Engineer: The target is an IclR helix-turn-helix domain-containing protein from Bradyrhizobium, possibly just one domain of it: MPQQPPKLYYIARLWIELSQQLERTMIPSTRARPSARSGLVQVGTAVFIGTVEDRPMTATNVADYIGIPRSTVIRHLRTLRRDGRVQEIGGALYRTSSRQLERMLRQDHRTAVKLVRSTSERLSRS

The starting binder is a nanobody, numbered sequentially along its chain: QVQLQESGGGLVQAGGSLRLSCAASGRTFMIQKMAWFRQTPGKEREFVAAINLFIGTTLYADSVKGRLTISRGNAKNTVSLQMNVLKPDDTAVYYCAARLLGDDAKYDYWGQGTQVTVSS

Predicted structure:
């Protein structure tokens, strides 16, 4: 009987494929180098979470949350601000811009939802 | 770009109950928070309760904790305020308010209000 793939295999596939979906959502049409895109997605996603939760974040809050250096977070925040993805508000706090929020929330994110749902089903059988 | 309409106000005896409703229309997918405020003549509007529509967290003024409950309504884009054990001090015009994602902390959208009168 063929051996079932380990659970880590399904989780690893989800992480890669979901990260690609998040890149399209968080930093559409970025000019950033490929090596910088993962960090931009992480910072953009952290800021979005804080915005939805009504807890806007400082660069330090983001750095602590996602586990990358504060100086790197600041560089990514500059890029995201320049690209209209985040905005700074008083007290050096950051939130996802209204324009970016509207664009992201008009989408149904069907591909990402399907990835998560199918992964959950496969983990239940393994 | 958001319109709010309250309903459910009226006259009730002390100790009684009412359920207020607020229906939102327009750019409702952008609404982060909906809240109830109340106002008596000659006073500033007083915060009553709020709900974050994305994550479901709620916040209440101390004066109403345990007696008033904000929740999502049965209809789409509706919130409710269940008001129990009403006191004459709860008499006020109740306003529904909304704040969009990405806006400043203040509520920018308001309904016309609904009167609640609690008699002794």
């Amino acid at each position: 009987m063929p051996q079932q793939p380990p659970k880590l295999y399904y989780i690893a596939r989800l992480w890669i494929e979901l990260s690609q979906q998040l890149e399209r959502t968080m930093i559409p049409s970025t000019r950033a180098r490929p090596s910088a895109r993962s960090g931009l997605v992480q910072v953009g996603t952290a800021v979005f979470i804080g915005t939805v939760e009504d807890r806007p974040m400082t660069a330090t809050n983001v750095a602590d949350y996602i586990g990358i250096p504060r100086s790197t977070v600041i560089r990514h925040l500059r890029t995201l601000r320049r690209d209209g993805r985040v905005q700074e508000i008083g007290g050096a706090l950051y939130r996802t811009s209204s324009r970016q929020l509207e664009r992201m929330l008009r989408q149904d994110h069907r591909t990402a939802v399907k990835l998560v749902r199918s992964t959950s089903e496969r983990l239940s059988r393994s | 770009q958001v319109q709010l309409q309250e309903s459910g106000g009226g006259l009730v005896q002390a100790g009684g109950s009412l359920r207020l409703s607020c229906a939102a229309s327009g750019r409702t997918f952008m609404i982060q928070k909906m809240a109830w405020f109340r106002q008596t003549p000659g006073k500033e509007r007083e915060f009553v309760a709020a709900i974050n529509l994305f994550i479901g967290t709620t916040l209440y003024a101390d004066s109403v904790k345990g007696r008033l409950t904000i929740s999502r309504g049965n209809a789409k884009n509706t919130v409710s305020l269940q008001m129990n054990v009403l006191k004459p001090d709860d008499t006020a015009v109740y306003y529904c308010a909304a704040r969009l994602l990405g806006d400043d902390a203040k509520y920018d959208y308001w309904g016309q209000g609904t009167q609640v009168t609690v008699s002794s």

How does it sit?

Analyst: Every structure and outcome here is a computer prediction, with nothing measured in the lab. In CDR1, R27 forms a salt bridge with target E102, while F29 and M30 pack against the helix carrying it. Binder Q32 and CDR2's N52 hydrogen-bond to the backbone of target T51 and V52, Q32 reaching both and N52 the latter. Also in CDR2, F54 rests on target V52 and L105, and I55 on target E53.

The target's loop residue D54 pairs with binder K33 and CDR3's R99. Further along CDR3, the binder's L101 nestles against the target's T51, V52 and L101, and binder G102, D103 and D104 engage R95 on a target strand.

Engineer: Which way does affinity move with M30→R + R99→H?

Analyst: Downward, in the prediction. R30 trades methionine's packing for a salt bridge with target E102. But H99, shorter and mostly uncharged, makes no steady contact, and binder K33 stops packing on target D54. The new bridge probably cannot repay the losses at D54.

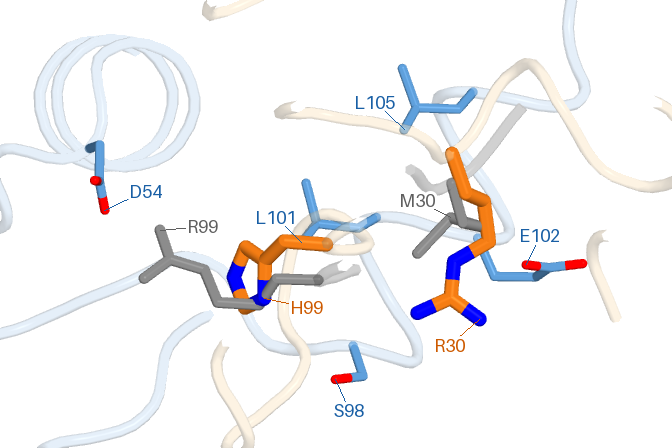
M30→R + R99→H near target D54, L101 and E102, with old side chains gray, new ones orange and target residues blue. These views use one predicted model apiece and draw its polar contacts as dashes; only those that persist from model to model count as bonds in the text.

Engineer: If I introduce R27→S + R99→Q, does binding go down?

Analyst: Yes, predicted binding drops sharply, and the variant has no reliable placement. Both arginines pair with target acids, E102 and D54, and neutral replacements cannot form those salt bridges. That is a plausible cause, though their shares are unknown.

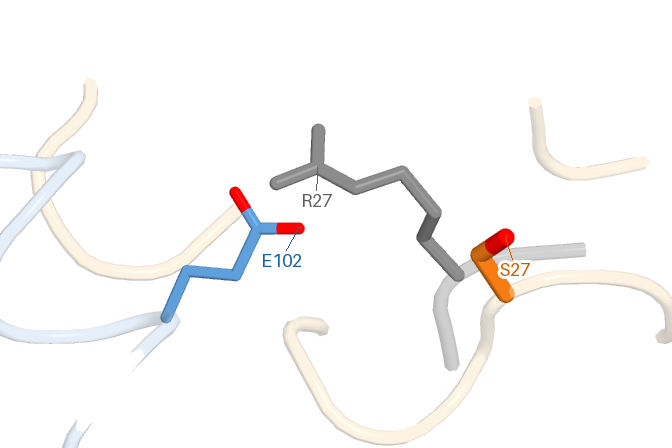
R27→S beside target E102.

Engineer: Is N52→D + R99→Y harmful or helpful?

Analyst: Very harmful, by the prediction. No trustworthy pose emerges, so I can only infer why. Aspartate lacks the amide donor that binder N52 offers the backbone of target V52, and it brings negative charge near target E53 and D54. Tyrosine also removes the positive partner for D54.

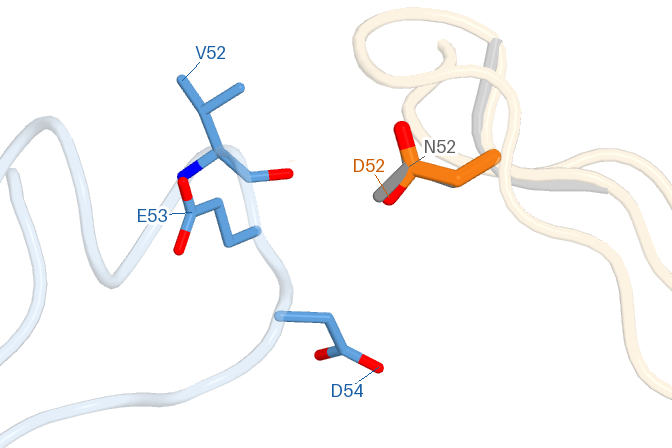
N52→D near target V52, E53 and D54, with the variant laid onto the earlier design's pose.

Engineer: Is the Q32→Y + R99→L version a better binder than the running best?

Analyst: No, it is predicted to be poorer, and where it sits is uncertain. A bulky ring may be unable to copy glutamine's hydrogen bonds to the backbone of target T51 and V52, and leucine cannot pair with target D54.

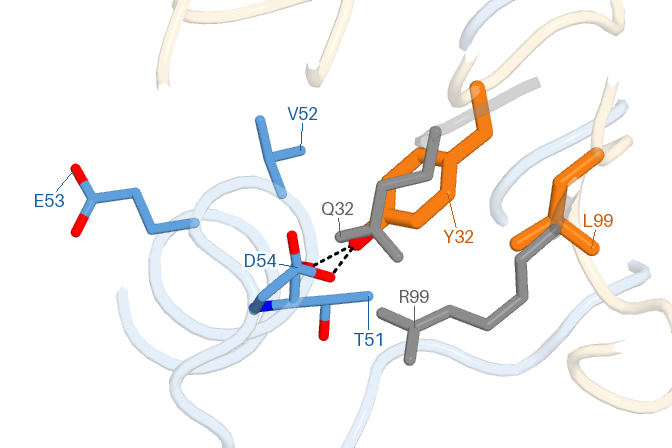
Q32→Y + R99→L around target T51, V52 and D54.

Engineer: Should M30→E + G102→R count as a downgrade?

Analyst: No, it is essentially a lateral move in predicted binding. E30 shifts from target L101 and E102 onto L105, binder R27 loses its salt bridge, and F29 loses target L105 and R106. Meanwhile, R102 keeps the backbone bond to target S98 and packs on target L101. The binder's own L101 takes over the backbone bond to target R95 and reaches L105. Gains in CDR3 seem to offset losses in CDR1, and the starting design remains the running best.

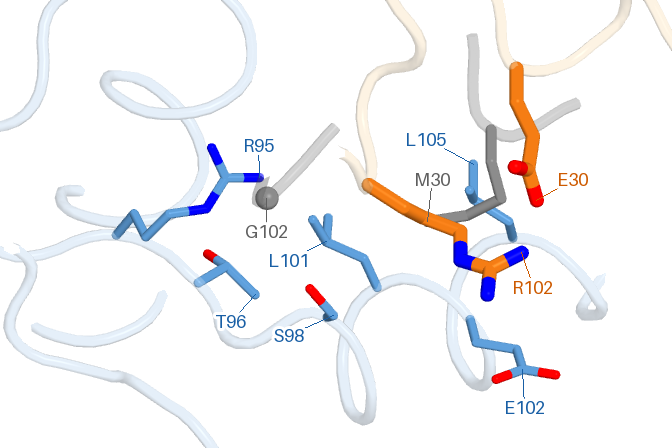
M30→E + G102→R near target R95, S98, L101, E102 and L105.

Engineer: What is the verdict on M30→L + Q32→N: help, hindrance or neither?

Analyst: A predicted hindrance, with no dependable pose. Both changes look conservative, but asparagine is a carbon shorter than glutamine and may fall short of the target backbone at T51 and V52. Branched leucine may also fit target L101 and E102 less well than flexible methionine.

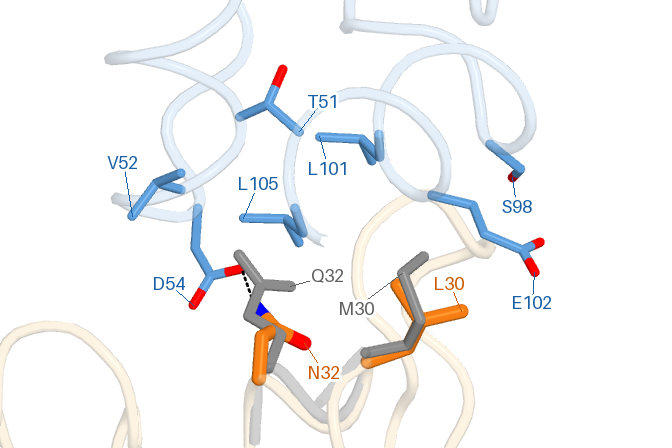
M30→L + Q32→N near target T51, V52, L101 and E102.

Engineer: Where does affinity go with R27→K + M30→H?

Analyst: Down, as modelled. K27 keeps the charge but has no lasting contact, suggesting that target E102 needs arginine's reach or broad head group. H30 packs on target E102 but no longer on target L101. Binder D104 also loses its bridge to target R95, which these local changes do not readily explain.

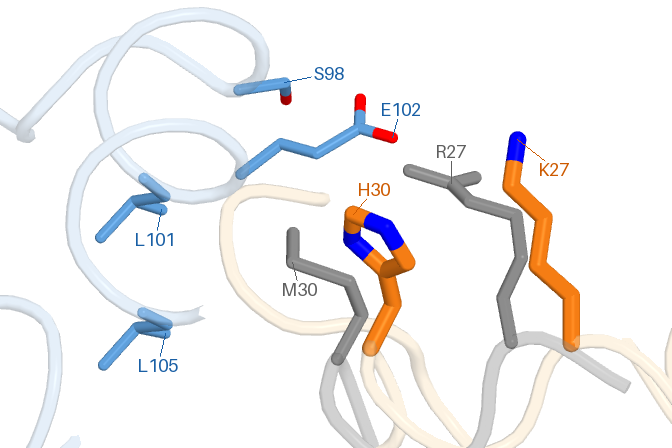
R27→K + M30→H near target L101 and E102.

Engineer: Does binding fall with D103→L + D104→Y?

Analyst: Yes, it is predicted to fall, and the pose is unresolved. Binder D103 holds target R95 through its backbone, which leucine could in principle still do. D104 uses its charge, which tyrosine lacks, so that salt bridge is the likelier loss.

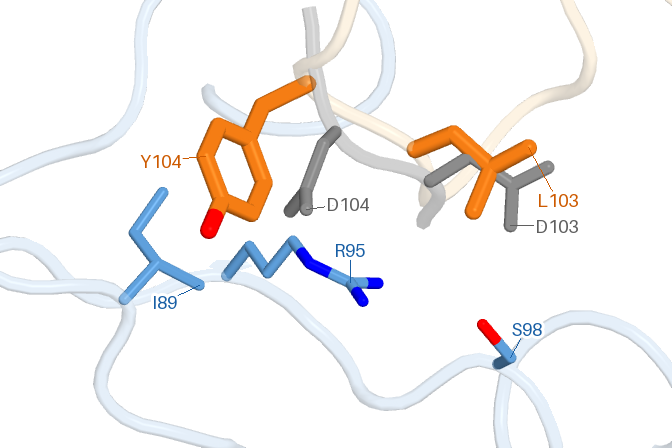
D103→L + D104→Y near target I89, R95 and S98.

Engineer: Does F29→L + D104→I harm or help?

Analyst: It appears to harm predicted binding, and leaves no convincing pose. Leucine offers less surface than the ring lying across target E102, L105 and R106, while isoleucine cannot pair with target R95. Either could be responsible.

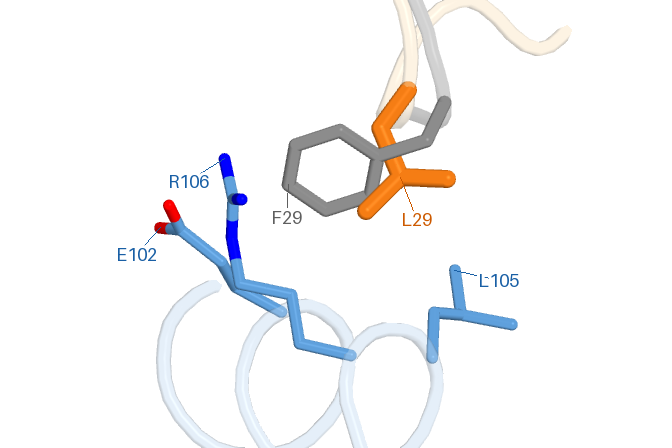
F29→L against target E102, L105 and R106.

Engineer: Does L101→N + D103→S bind better than the running best?

Analyst: No, it is expected to bind far more poorly, and it cannot be placed with confidence. The binder's L101 occupies a largely nonpolar patch formed by target T51, V52 and L101. A polar amide there is the likelier culprit, since position 103 bonds through its backbone.

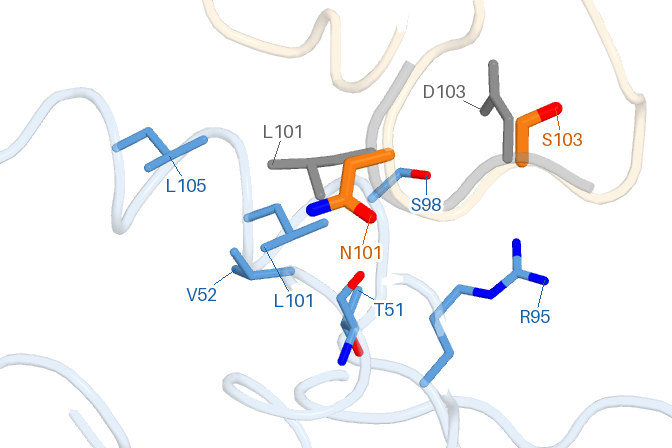
L101→N + D103→S near target T51, V52, R95 and L101.

Engineer: Is M30→L + R99→K a step down?

Analyst: Yes, a predicted downgrade. L30 keeps target E102 but loses target L101, and K99 only grazes target D54. As at binder position 27, positive charge alone seems insufficient to preserve arginine's salt bridge.

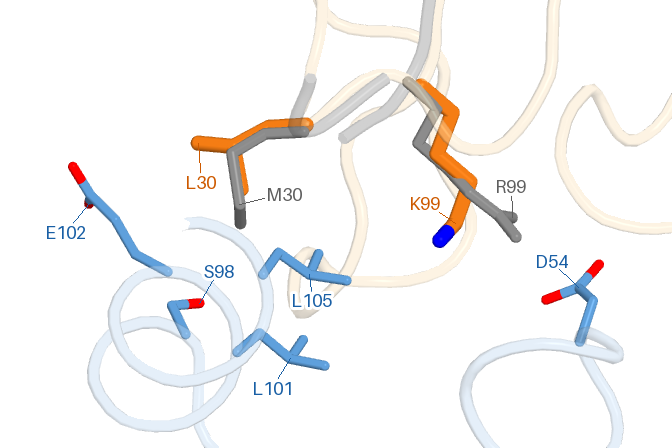
M30→L + R99→K near target D54, L101 and E102.

Engineer: How do you judge L101→I + D103→R?

Analyst: A help to predicted binding, and it becomes the running best. Binder I101 packs on the same target T51, V52 and L101, and R103 keeps the backbone bond to target R95 despite the reversed charge. The contacts are unchanged, so they do not explain the gain or show which change supplies it.

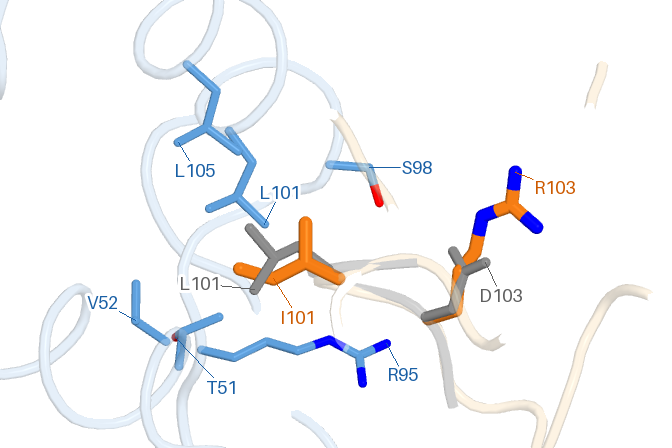
L101→I + D103→R near target T51, V52, R95 and L101.

Engineer: On that design, which way does affinity move with K33→I + I55→V?

Analyst: Upward, in the prediction, so these changes also carry forward into the running best. I33 gives up lysine's salt bridge but still packs on target D54, and the smaller V55 still rests on target E53. Perhaps binder R99 is enough to satisfy D54, though the contacts offer no clear reason for an improvement.

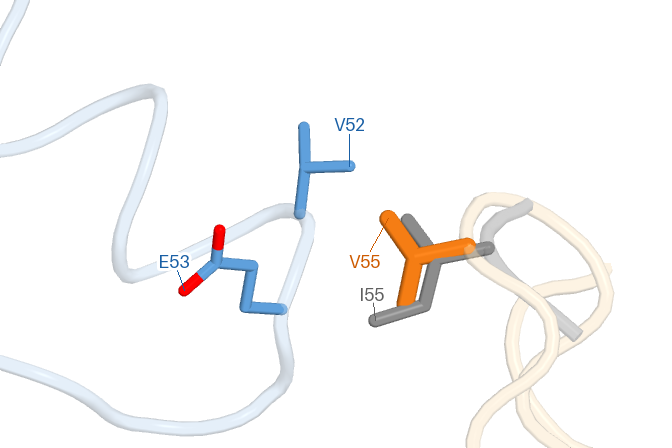
I55→V beside target V52 and E53.

Engineer: If I add Q32→I + G102→L, does binding go down?

Analyst: Yes, steeply, as computed. Binder Q32 by now also packs on target D54. Isoleucine keeps that contact but cannot hydrogen-bond to target T51 and V52. L102 packs on target S98 in place of glycine's backbone bonds to R95 and S98.

Binder I101 picks up the bond to target R95, and F54 gains target L105. However, binder F29, V55 and I101 come away from target L105, E53 and V52, respectively. The lost hydrogen bonds may have been keeping the loops aligned.

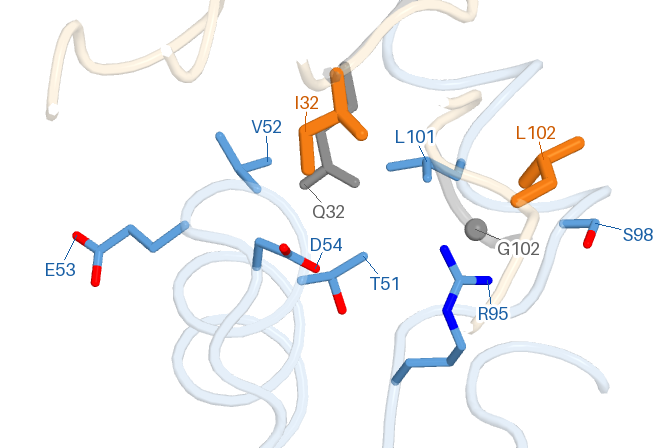
Q32→I + G102→L near target T51, V52, D54, R95 and S98.

Engineer: Is F54→Y + G102→Q harmful or helpful?

Analyst: Harmful, according to the prediction. Binder Y54 packs on target V52 as phenylalanine does. Q102 leans on target S98 and loses the backbone bonds, although binder I101 again picks up target R95. This points toward position 102, without clearing the tyrosine.

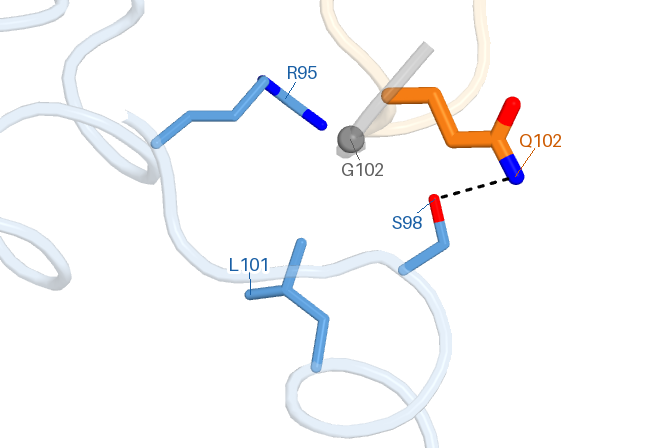
G102→Q near target R95, S98 and L101.

Engineer: Is the R99→S + G102→Q version better than the running best?

Analyst: No, its predicted binding is much poorer, with no settled pose. Serine cannot form the bridge to target D54, and with binder K33 gone, no lysine backs it up. That probably compounds any cost of glutamine at 102.

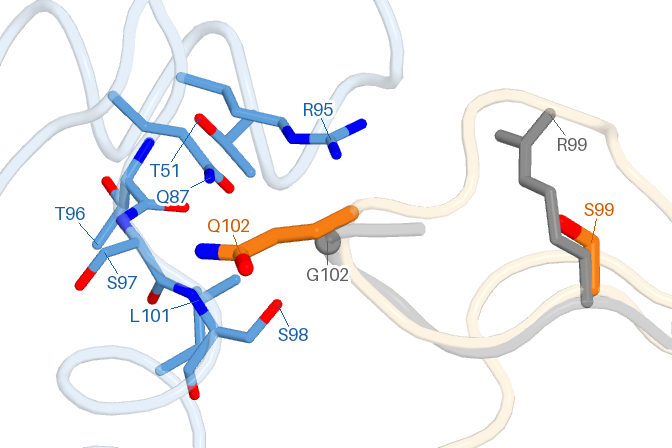
R99→S + G102→Q near target T51, R95 and S98, with the variant laid onto the earlier design's pose.

Engineer: Should I consider F54→Y + D104→T a downgrade?

Analyst: Yes, a large predicted one. Binder Y54 keeps target V52 and adds L105. But T104 loses the salt bridge to target R95 and merely brushes I89, while binder G102 loses its bond to target S98. Removing the acid plausibly loosens CDR3, though the tyrosine may contribute.

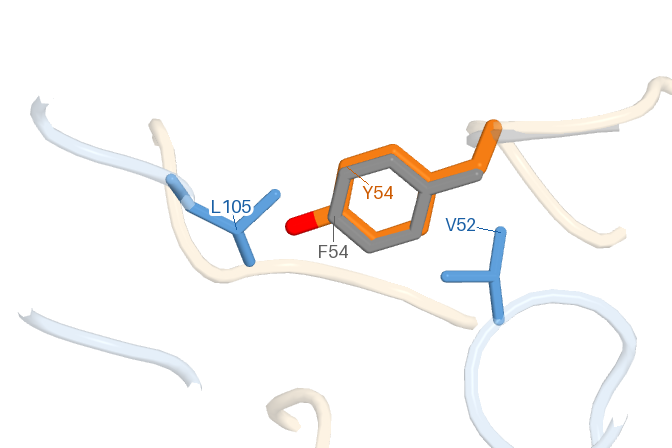
F54→Y against target V52 and L105.

Engineer: Which design is best overall?

Analyst: The one with K33→I + I55→V + L101→I + D103→R: QVQLQESGGGLVQAGGSLRLSCAASGRTFMIQIMAWFRQTPGKEREFVAAINLFVGTTLYADSVKGRLTISRGNAKNTVSLQMNVLKPDDTAVYYCAARLIGRDAKYDYWGQGTQVTVSS

It is predicted to bind far better than the start, with moderate confidence in the modelled interface.

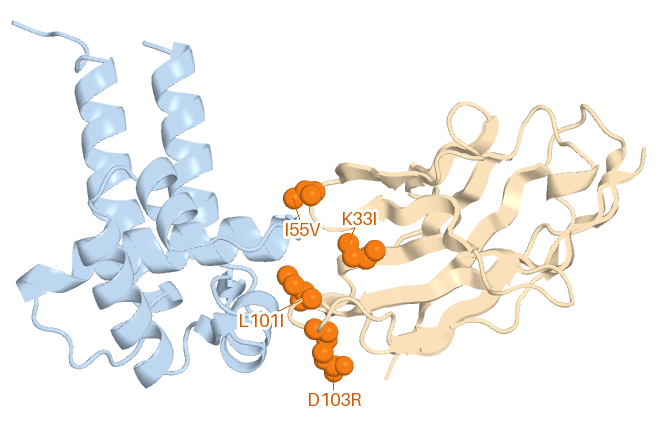
The whole final complex, with the target pale blue, the binder pale orange and side chains that differ from the start as orange spheres.

Engineer: What does this target want from a binder?

Analyst: Changes come in pairs, so individual roles are inferences. The predictions favor salt bridges from binder R99 to target D54, R27 to target E102, and D104 to target R95. They favor amides at binder Q32 and N52 for the backbone around target V52. Binder 101 suits a branched hydrophobe, isoleucine in the best design, against target T51, V52, L101 and L105, with binder F29, M30 and F54 packing nearby.

Glycine is the safest choice at binder 102, although arginine breaks even alongside M30→E. There is more latitude at binder 33 and 55, where isoleucine and valine serve, and at 103, which bonds through its backbone.

The predictions argue against replacing the bridging arginines, even with lysine, or removing the acid at binder 104. They also disfavor shortening Q32 or losing its amide, an acid at binder 52, a polar residue at binder 101, and leucine or glutamine at binder 102.